Substitutions in a nanobody against a bacterial virulence factor domain-containing protein

The target is a bacterial virulence factor domain-containing protein, with the sequence: MADLTIVYWRDIPAQVIVGKGRRGAKMPLPERFEQAIDRAAMKVGASDTDAYLAEWRKVAEGTVEGDPMEAAKAAAERIDAEFTPERIKTLIANDGWASAPE

Our starting nanobody, numbered sequentially rather than by an antibody scheme, is: DVQLVESGGGLVQAGGSLRLSCAASGFIFSSYQMYWGRQAPGKGREWVSDIDSKGDTIYYASSVKGRFTISRDNAKNTLYLQMNNLKPEDTALYYCVKTLRLGDFRFLVWGQGTQVTVSS

Predicted complex (target, then binder):
């Protein structure tokens, strides 16, 4: 039984972590997620390192059982399926946010 | 530490071509995805193109697709942008961009830029 954590920049996921700390099983999402984050960050002019880093977050999303690396792979596959190319395009258009700012 | 030095900008007439270079040092260039960005006068920065560490996966902004070609020479630690059929709206300061990691997070490092000016 281990914690499932997703690493996001704004609302774009980048990595799955199962377990705790730097020794947890880590599974990066497919390259298109990091590319989307980078493109959104360039679009908003996030040239200040502190401002860019402030938008990163780790989000606890429950617990999982079994081998940590296999669980991380399974979660990454689920997230990859959930974040279709169309959804990613929308996130980039909204500067990394799931909803347009009001 | 990390240095990204762009060159190859200049004044060119519409329809012309330029080749930009970015000399990279202070990191293992061949291990990193690289980006070109630009900033037109009075406008925000915009993504132009990116290329993976091996040079196999390449993407372009729709405004430059078919006209610009990104490439890299990992033996020379150099990123390139070949710009053909240049238009006045391509006038901008062009930046080479790299990521850095801080733990599980990443952020962007920008070069100083090279000016491209396209006259009509």
């Amino acid at each position: 039984m281990a914690d499932l954590t997703i690493v996001y920049w704004r609302d774009i996921p980048a990595q799955v972590i199962v377990g705790k700390g730097r020794r947890g099983a880590k599974m990066p999402l497919p390259e298109r997620f990091e590319q989307a984050i980078d493109r959104a960050a360039m679009k908003v002019g996030a040239s200040d390192t502190d401002a860019y880093l402030a938008e990163w977050r780790k989000v606890a999303e429950g617990t999982v059982e079994g081998d940590p690396m296999e669980a991380a792979k399974a979660a990454a596959e689920r997230i990859d399926a959930e974040f279709t190319p169309e959804r990613i395009k929308t996130l980039i258009a909204n500067d990394g946010w799931a909803s347009a700012p009001e | 530490d990390v240095q990204l030095v762009e060159s190859g900008g200049g004044l060119v007439q519409a329809g012309g071509s330029l080749r930009l270079s970015c000399a990279a040092s202070g990191f293992i260039f061949s291990s990193y995805q690289m980006y070109w960005g630009r900033q037109a006068p009075g406008k925000g920065r915009e993504w132009v193109s990116d290329i993976d560490s091996k040079g196999d996966t390449i993407y372009y902004a729709s405004s430059v697709k078919g006209r610009f070609t990104i490439s890299r020479d990992n033996a020379k630690n150099t990123l390139y942008l070949q710009m053909n059929n240049l238009k006045p709206e391509d006038t901008a300061l062009y930046y080479c961009v790299k990521t850095l990691r801080l733990g599980d997070f990443r952020f962007l490092v920008w070069g100083q830029g090279t000016q491209v000016t396209v006259s009509s």

Every structure and outcome here is computed, not measured.

Step 1. We begin with D52S, R106K and F107Y, and the variant is expected to be a stronger binder than the start. In the binder's CDR2, Ser52 grazes the target's Glu31, so removing the aspartate may ease repulsion between acids. In CDR3, Lys106 keeps the salt bridge to the target's Asp38 but loses the one to Glu34, while Tyr107 lies against the target's Thr49, Tyr52 and Leu53, as phenylalanine did. We cannot credit any one substitution, and all three carry forward.

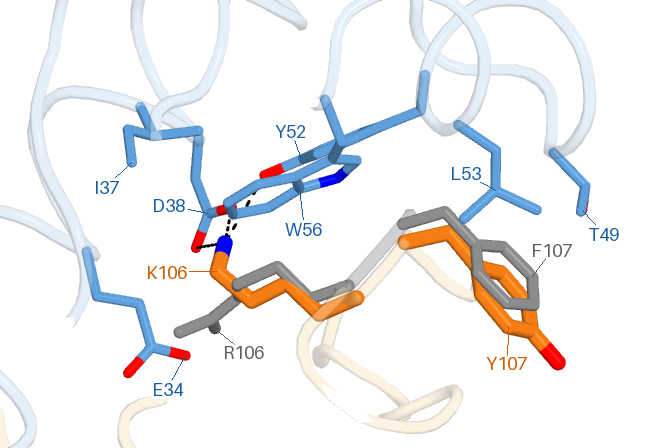
R106K and F107Y near the target's Glu34, Asp38, Tyr52 and Trp56, with old side chains gray, new ones orange and target residues blue. The close-ups each come from a single predicted structure, whose polar contacts are dashed; the description keeps to bonds found in a majority of the models.

Step 2. Next come D50E, D104H and F105Y, which together are inferior by the score to the best design so far. Glu50 still pairs with the target's Arg39 and adds a hydrogen bond to Gln35, and Tyr105 keeps the old ring's partners. His104, however, gives up the salt bridges to the target's Lys26 and Lys58. Placing a mostly neutral histidine beside those lysines is a plausible cost, and we keep none of the three.

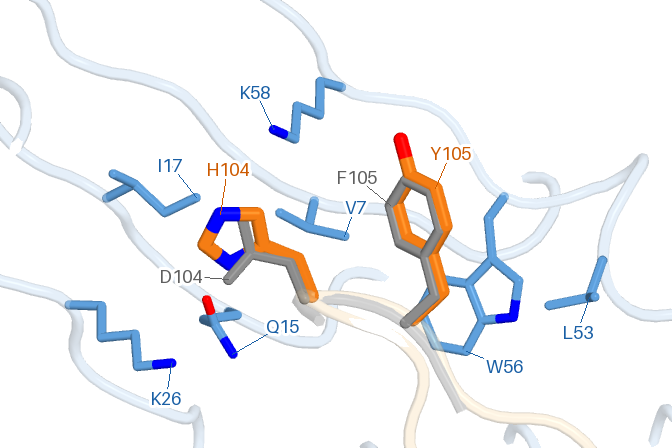
D104H and F105Y among the target's Gln15, Lys26, Trp56 and Lys58.

Step 3. With L108I alone, we expect a far weaker binder. The binder's Leu108 nestles against the target's Asp38, Met42 and Tyr52, but with isoleucine the nanobody cannot be placed reliably. These side chains are equal in size and both hydrophobic, which points to shape: branching next to the backbone may fit poorly here. Leucine stays.

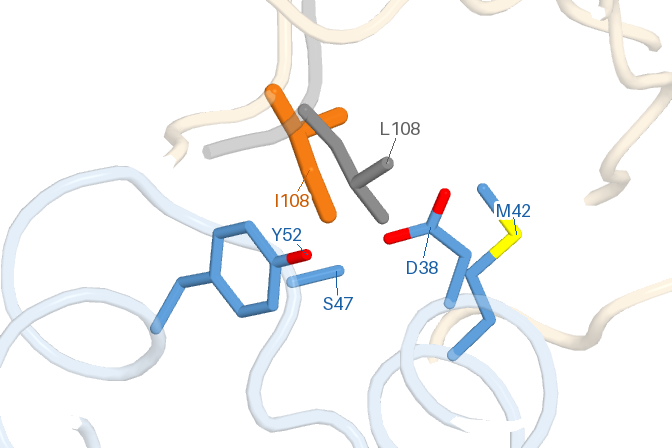
L108I beside the target's Asp38, Met42 and Tyr52.

Step 4. Now take Y35N, Y59W and L102Y. The combination is far inferior by the score and is dropped. With no trustworthy model of the complex, we can only look at what was there before. The binder's Tyr35 hydrogen-bonds to the target's Asp38 and covers Met42, while its Tyr59 and Leu102 meet the target's Arg39 and Leu53, respectively. Asparagine may be too short to replace that first ring, though any of the three could be responsible.

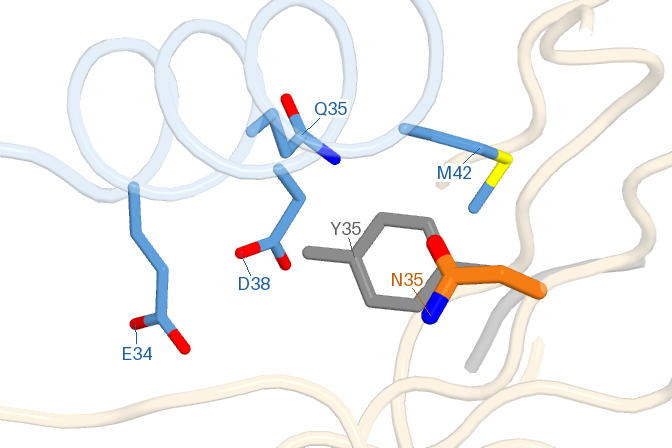
Y35N with the target's Glu34, Gln35, Asp38 and Met42.

Step 5. What about D50V? It is about level with the best design so far. The binder's Asp50 forms a salt bridge with the target's Arg39, whereas valine merely brushes Gln35. That bridge apparently brings little net benefit, perhaps because pairing charges means stripping water from both. With nothing gained, we keep Asp50.

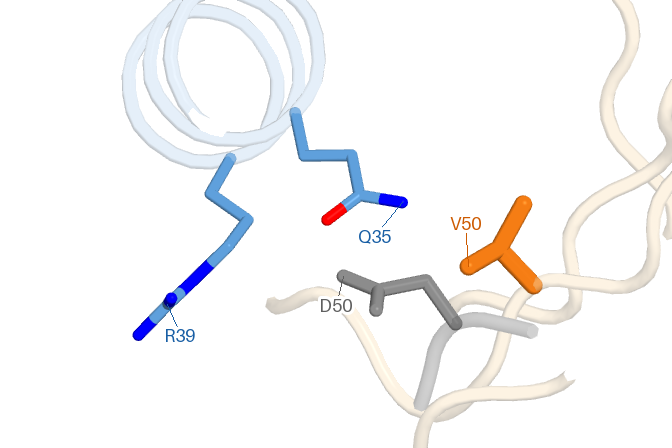
D50V near the target's Gln35 and Arg39.

Step 6. Combining Y59W, D104Y and Y107F gives what is expected to be a much weaker binder, and its position on the target is uncertain. Tyrosine at 104 removes the charge that complements the target's Lys26 and Lys58, and tryptophan at 59 enlarges the ring beside the target's Arg39. Phe107 simply restores the starting residue. We cannot separate their effects, and none is retained.

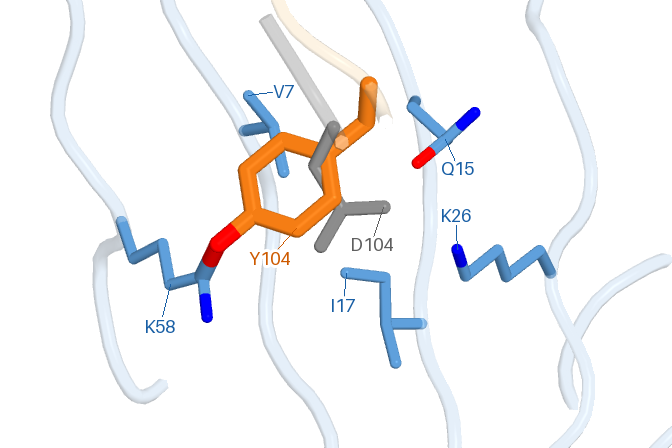
D104Y with the target's Gln15, Lys26 and Lys58.

Step 7. The pair D50E and F105I is far inferior by the score, and yields no dependable bound structure. Beforehand, the binder's Phe105 rests against Val7, Trp56 and Lys58 on the target's strands. Glu50 could still pair with the target's Arg39 in step 2, so suspicion leans toward isoleucine, whose branched shape may suit that surface poorly. That remains an inference, and we discard both.

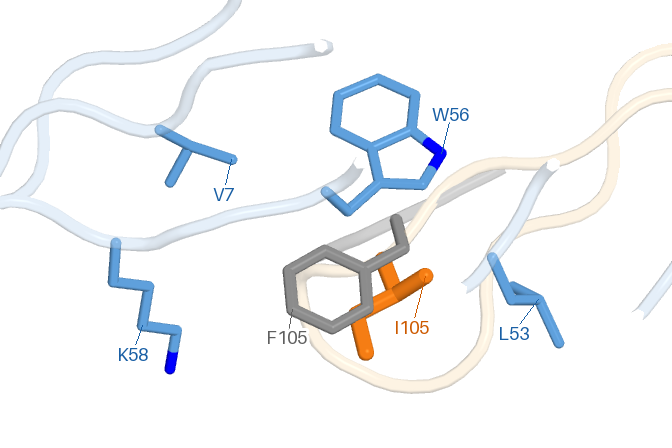
F105I among the target's Val7, Leu53, Trp56 and Lys58.

Step 8. Here we make Y35R, D104L and Y107H, and the prediction is a far weaker binder with no clear way of docking. Arginine brings charge where the binder's Tyr35 covered the target's Met42. Leucine cannot form Asp104's salt bridges, and histidine offers the target's Tyr52 and Leu53 a smaller, more polar ring. Each could contribute, and the step 1 design stands.

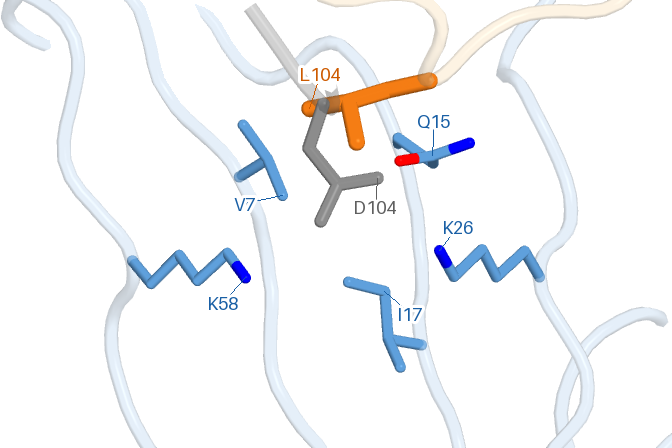
D104L beside the target's Gln15, Ile17, Lys26 and Lys58.

Step 9. The single substitution T57L is superior by the score. The binder's Thr57, in CDR2, had no lasting contact with the target. Leucine reaches the target's Arg32, and its backbone hydrogen-bonds to Gln35, which also gains a hydrogen bond from the binder's Asp50. Arginine has a long hydrocarbon stem, and leucine may use that surface to settle the loop against the helix. This becomes the best design so far.

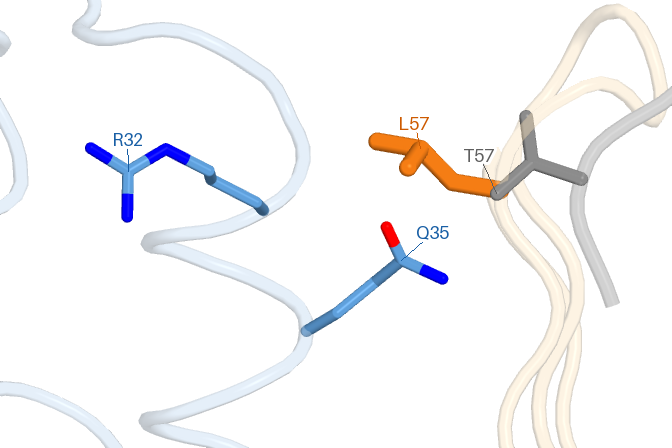
T57L next to the target's Arg32 and Gln35.

Step 10. On that design we try S52K and V97F, and expect a much weaker binder. The binder's Ser52 sits just within reach of the target's Glu31 and Gln35, and its Val97 touches the target's Met42. Both replacements are considerably larger, so crowding is a reasonable guess, but the modelled complex is too uncertain to show it. The smaller residues remain.

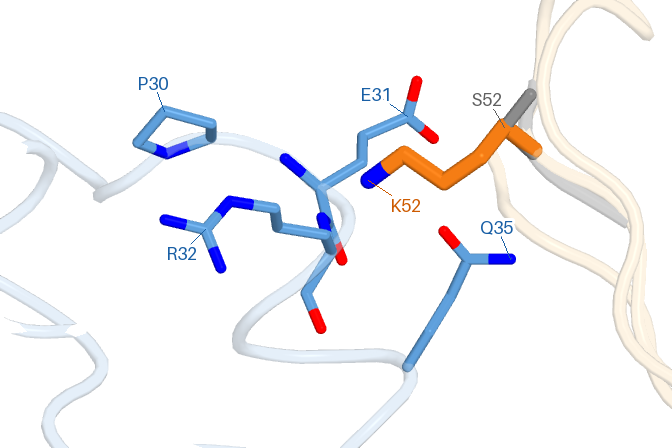
S52K near the target's Glu31, Arg32 and Gln35, with the variant laid onto the earlier design's pose.

Step 11. By the score, S53Y is inferior to the best design so far. The binder's Ser53 hydrogen-bonds to the target's Glu31 through both backbone and side chain, while tyrosine finds no stable partner. The contacts gained in step 9 disappear too, despite new hydrogen bonds elsewhere. The bulky ring seems to unsettle CDR2 as a whole, so we keep serine.

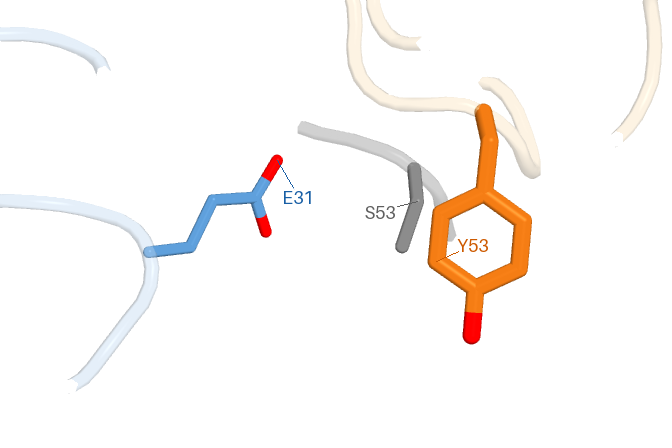
S53Y beside the target's Glu31.

Step 12. With L57R and F105M, the nanobody is expected to be a weaker binder. Arg57 makes a salt bridge to the target's Glu31, but gives up leucine's contacts with Arg32 and Gln35. Met105 stays on the target's Trp56 and exchanges Val7 and Lys58 for Leu53. Either substitution may carry the cost, and neither goes forward. Notice that a new salt bridge does not guarantee a better design.

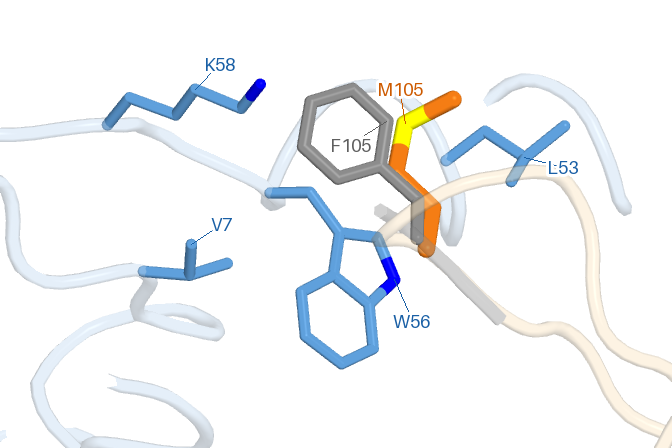
F105M with the target's Val7, Leu53, Trp56 and Lys58.

Step 13. Three CDR3 substitutions, L102G, F105L and L108I, give a variant that is far inferior by the score. All three positions lose their steady hold on the target, and the binder's Asp104 loses its salt bridge to the target's Lys26. L108I was very costly alone and could suffice to explain this, although glycine may also loosen the loop. We set the variant aside.

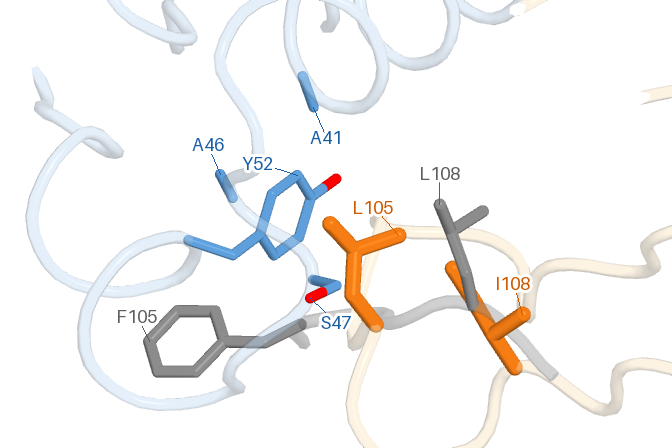
F105L and L108I near the target's Ala41, Ala46, Ser47 and Tyr52, with the old binder laid onto the new pose.

Step 14. Taken alone, F105L leaves predicted binding essentially unchanged. Leucine keeps the target's Trp56 and picks up Leu53 in place of Val7 and Lys58. An aromatic ring therefore seems optional here, and the loss in step 13 probably depends on the other substitutions. Since leucine offers no advantage, Phe105 stays.

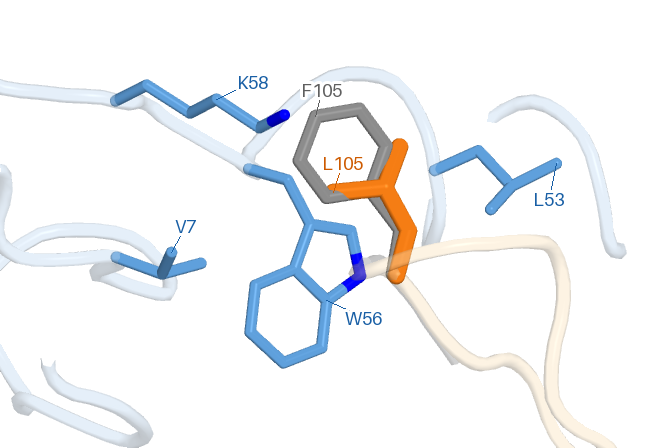
F105L among the target's Val7, Leu53, Trp56 and Lys58.

Step 15. We turn to Y59K, which is expected to give a weaker binder. The binder's Tyr59 lies against the target's Gln35 and Arg39. Lysine loses that packing and brings a positive charge close to the arginine, and the binder's Asp50 also loses its hydrogen bond to Gln35. Repulsion and lost packing probably both matter, so tyrosine is retained.

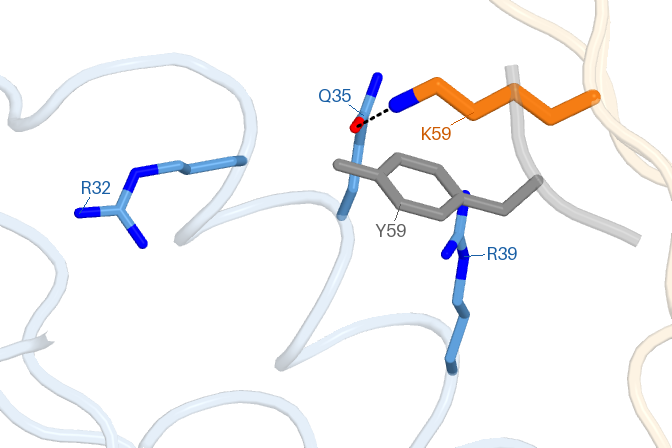
Y59K near the target's Arg32, Gln35 and Arg39.

Step 16. Pairing Q33V with K106R produces a design that is superior by the score. In CDR1, Val33 gives up glutamine's hydrogen bond to the target's Glu34, but touches Glu31 as well as Glu34 and Gln35. Arg106 keeps the backbone hydrogen bond to the target's Trp56 and now lies against that residue, though lysine's salt bridge to Glu34 is gone. The binder's Val97 also leaves the target's Met42. Added packing may outweigh these losses, but we cannot divide the credit. Both substitutions are kept.

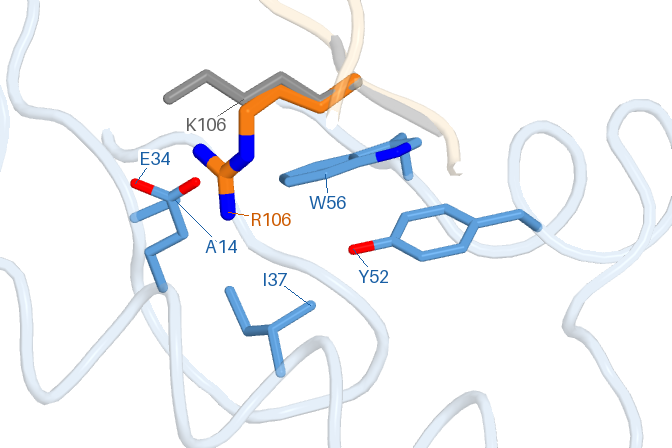
K106R with the target's Glu34, Ile37, Tyr52 and Trp56.

That last variant is the best overall, and it is expected to be a far stronger binder than the start. It carries Q33V, D52S, T57L and F107Y, with position 106 back at its original arginine.

Its sequence is: DVQLVESGGGLVQAGGSLRLSCAASGFIFSSYVMYWGRQAPGKGREWVSDISSKGDLIYYASSVKGRFTISRDNAKNTLYLQMNNLKPEDTALYYCVKTLRLGDFRYLVWGQGTQVTVSS

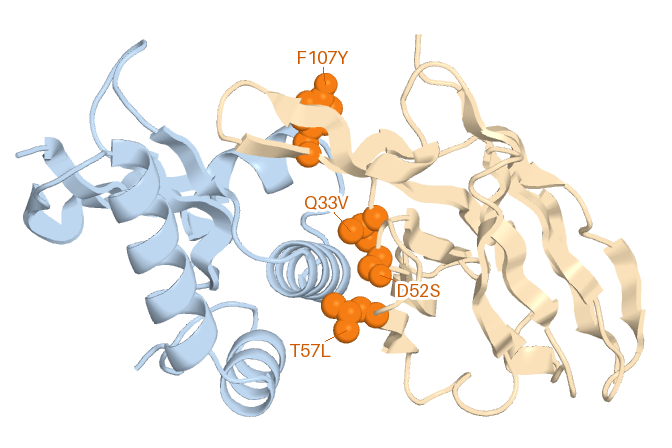
The whole final complex, with the target pale blue, the binder pale orange and side chains that differ from the start as orange spheres.

So what does this target want? The predictions favor a CDR3 that combines hydrophobic packing with a well-placed acid. That means leucine at binder position 108 against the target's Met42 and Tyr52, phenylalanine or leucine at 105 against its Trp56, and probably aspartate at 104 for its Lys26 and Lys58. The binder's Leu102, Arg106 and Tyr107 complete this surface, while its Tyr35, Trp47 and Trp110 gather around the target's Met42, although none of these is tested alone.

Along the target's helix from Glu31 to Arg39, the predictions favor a small hydrogen-bonding serine at binder position 53, leucine at 57 and tyrosine at 59, with valine at 33 and serine at 52 supported only in combination. Even this charged surface appears to reward nonpolar packing, and the acid at binder position 50 seems dispensable. In the binder, they argue against isoleucine at 108, a bulky ring at 53 and positive charge at 59, and more tentatively against removing the acid at 104, replacing Tyr35, or enlarging positions 52 and 97 together.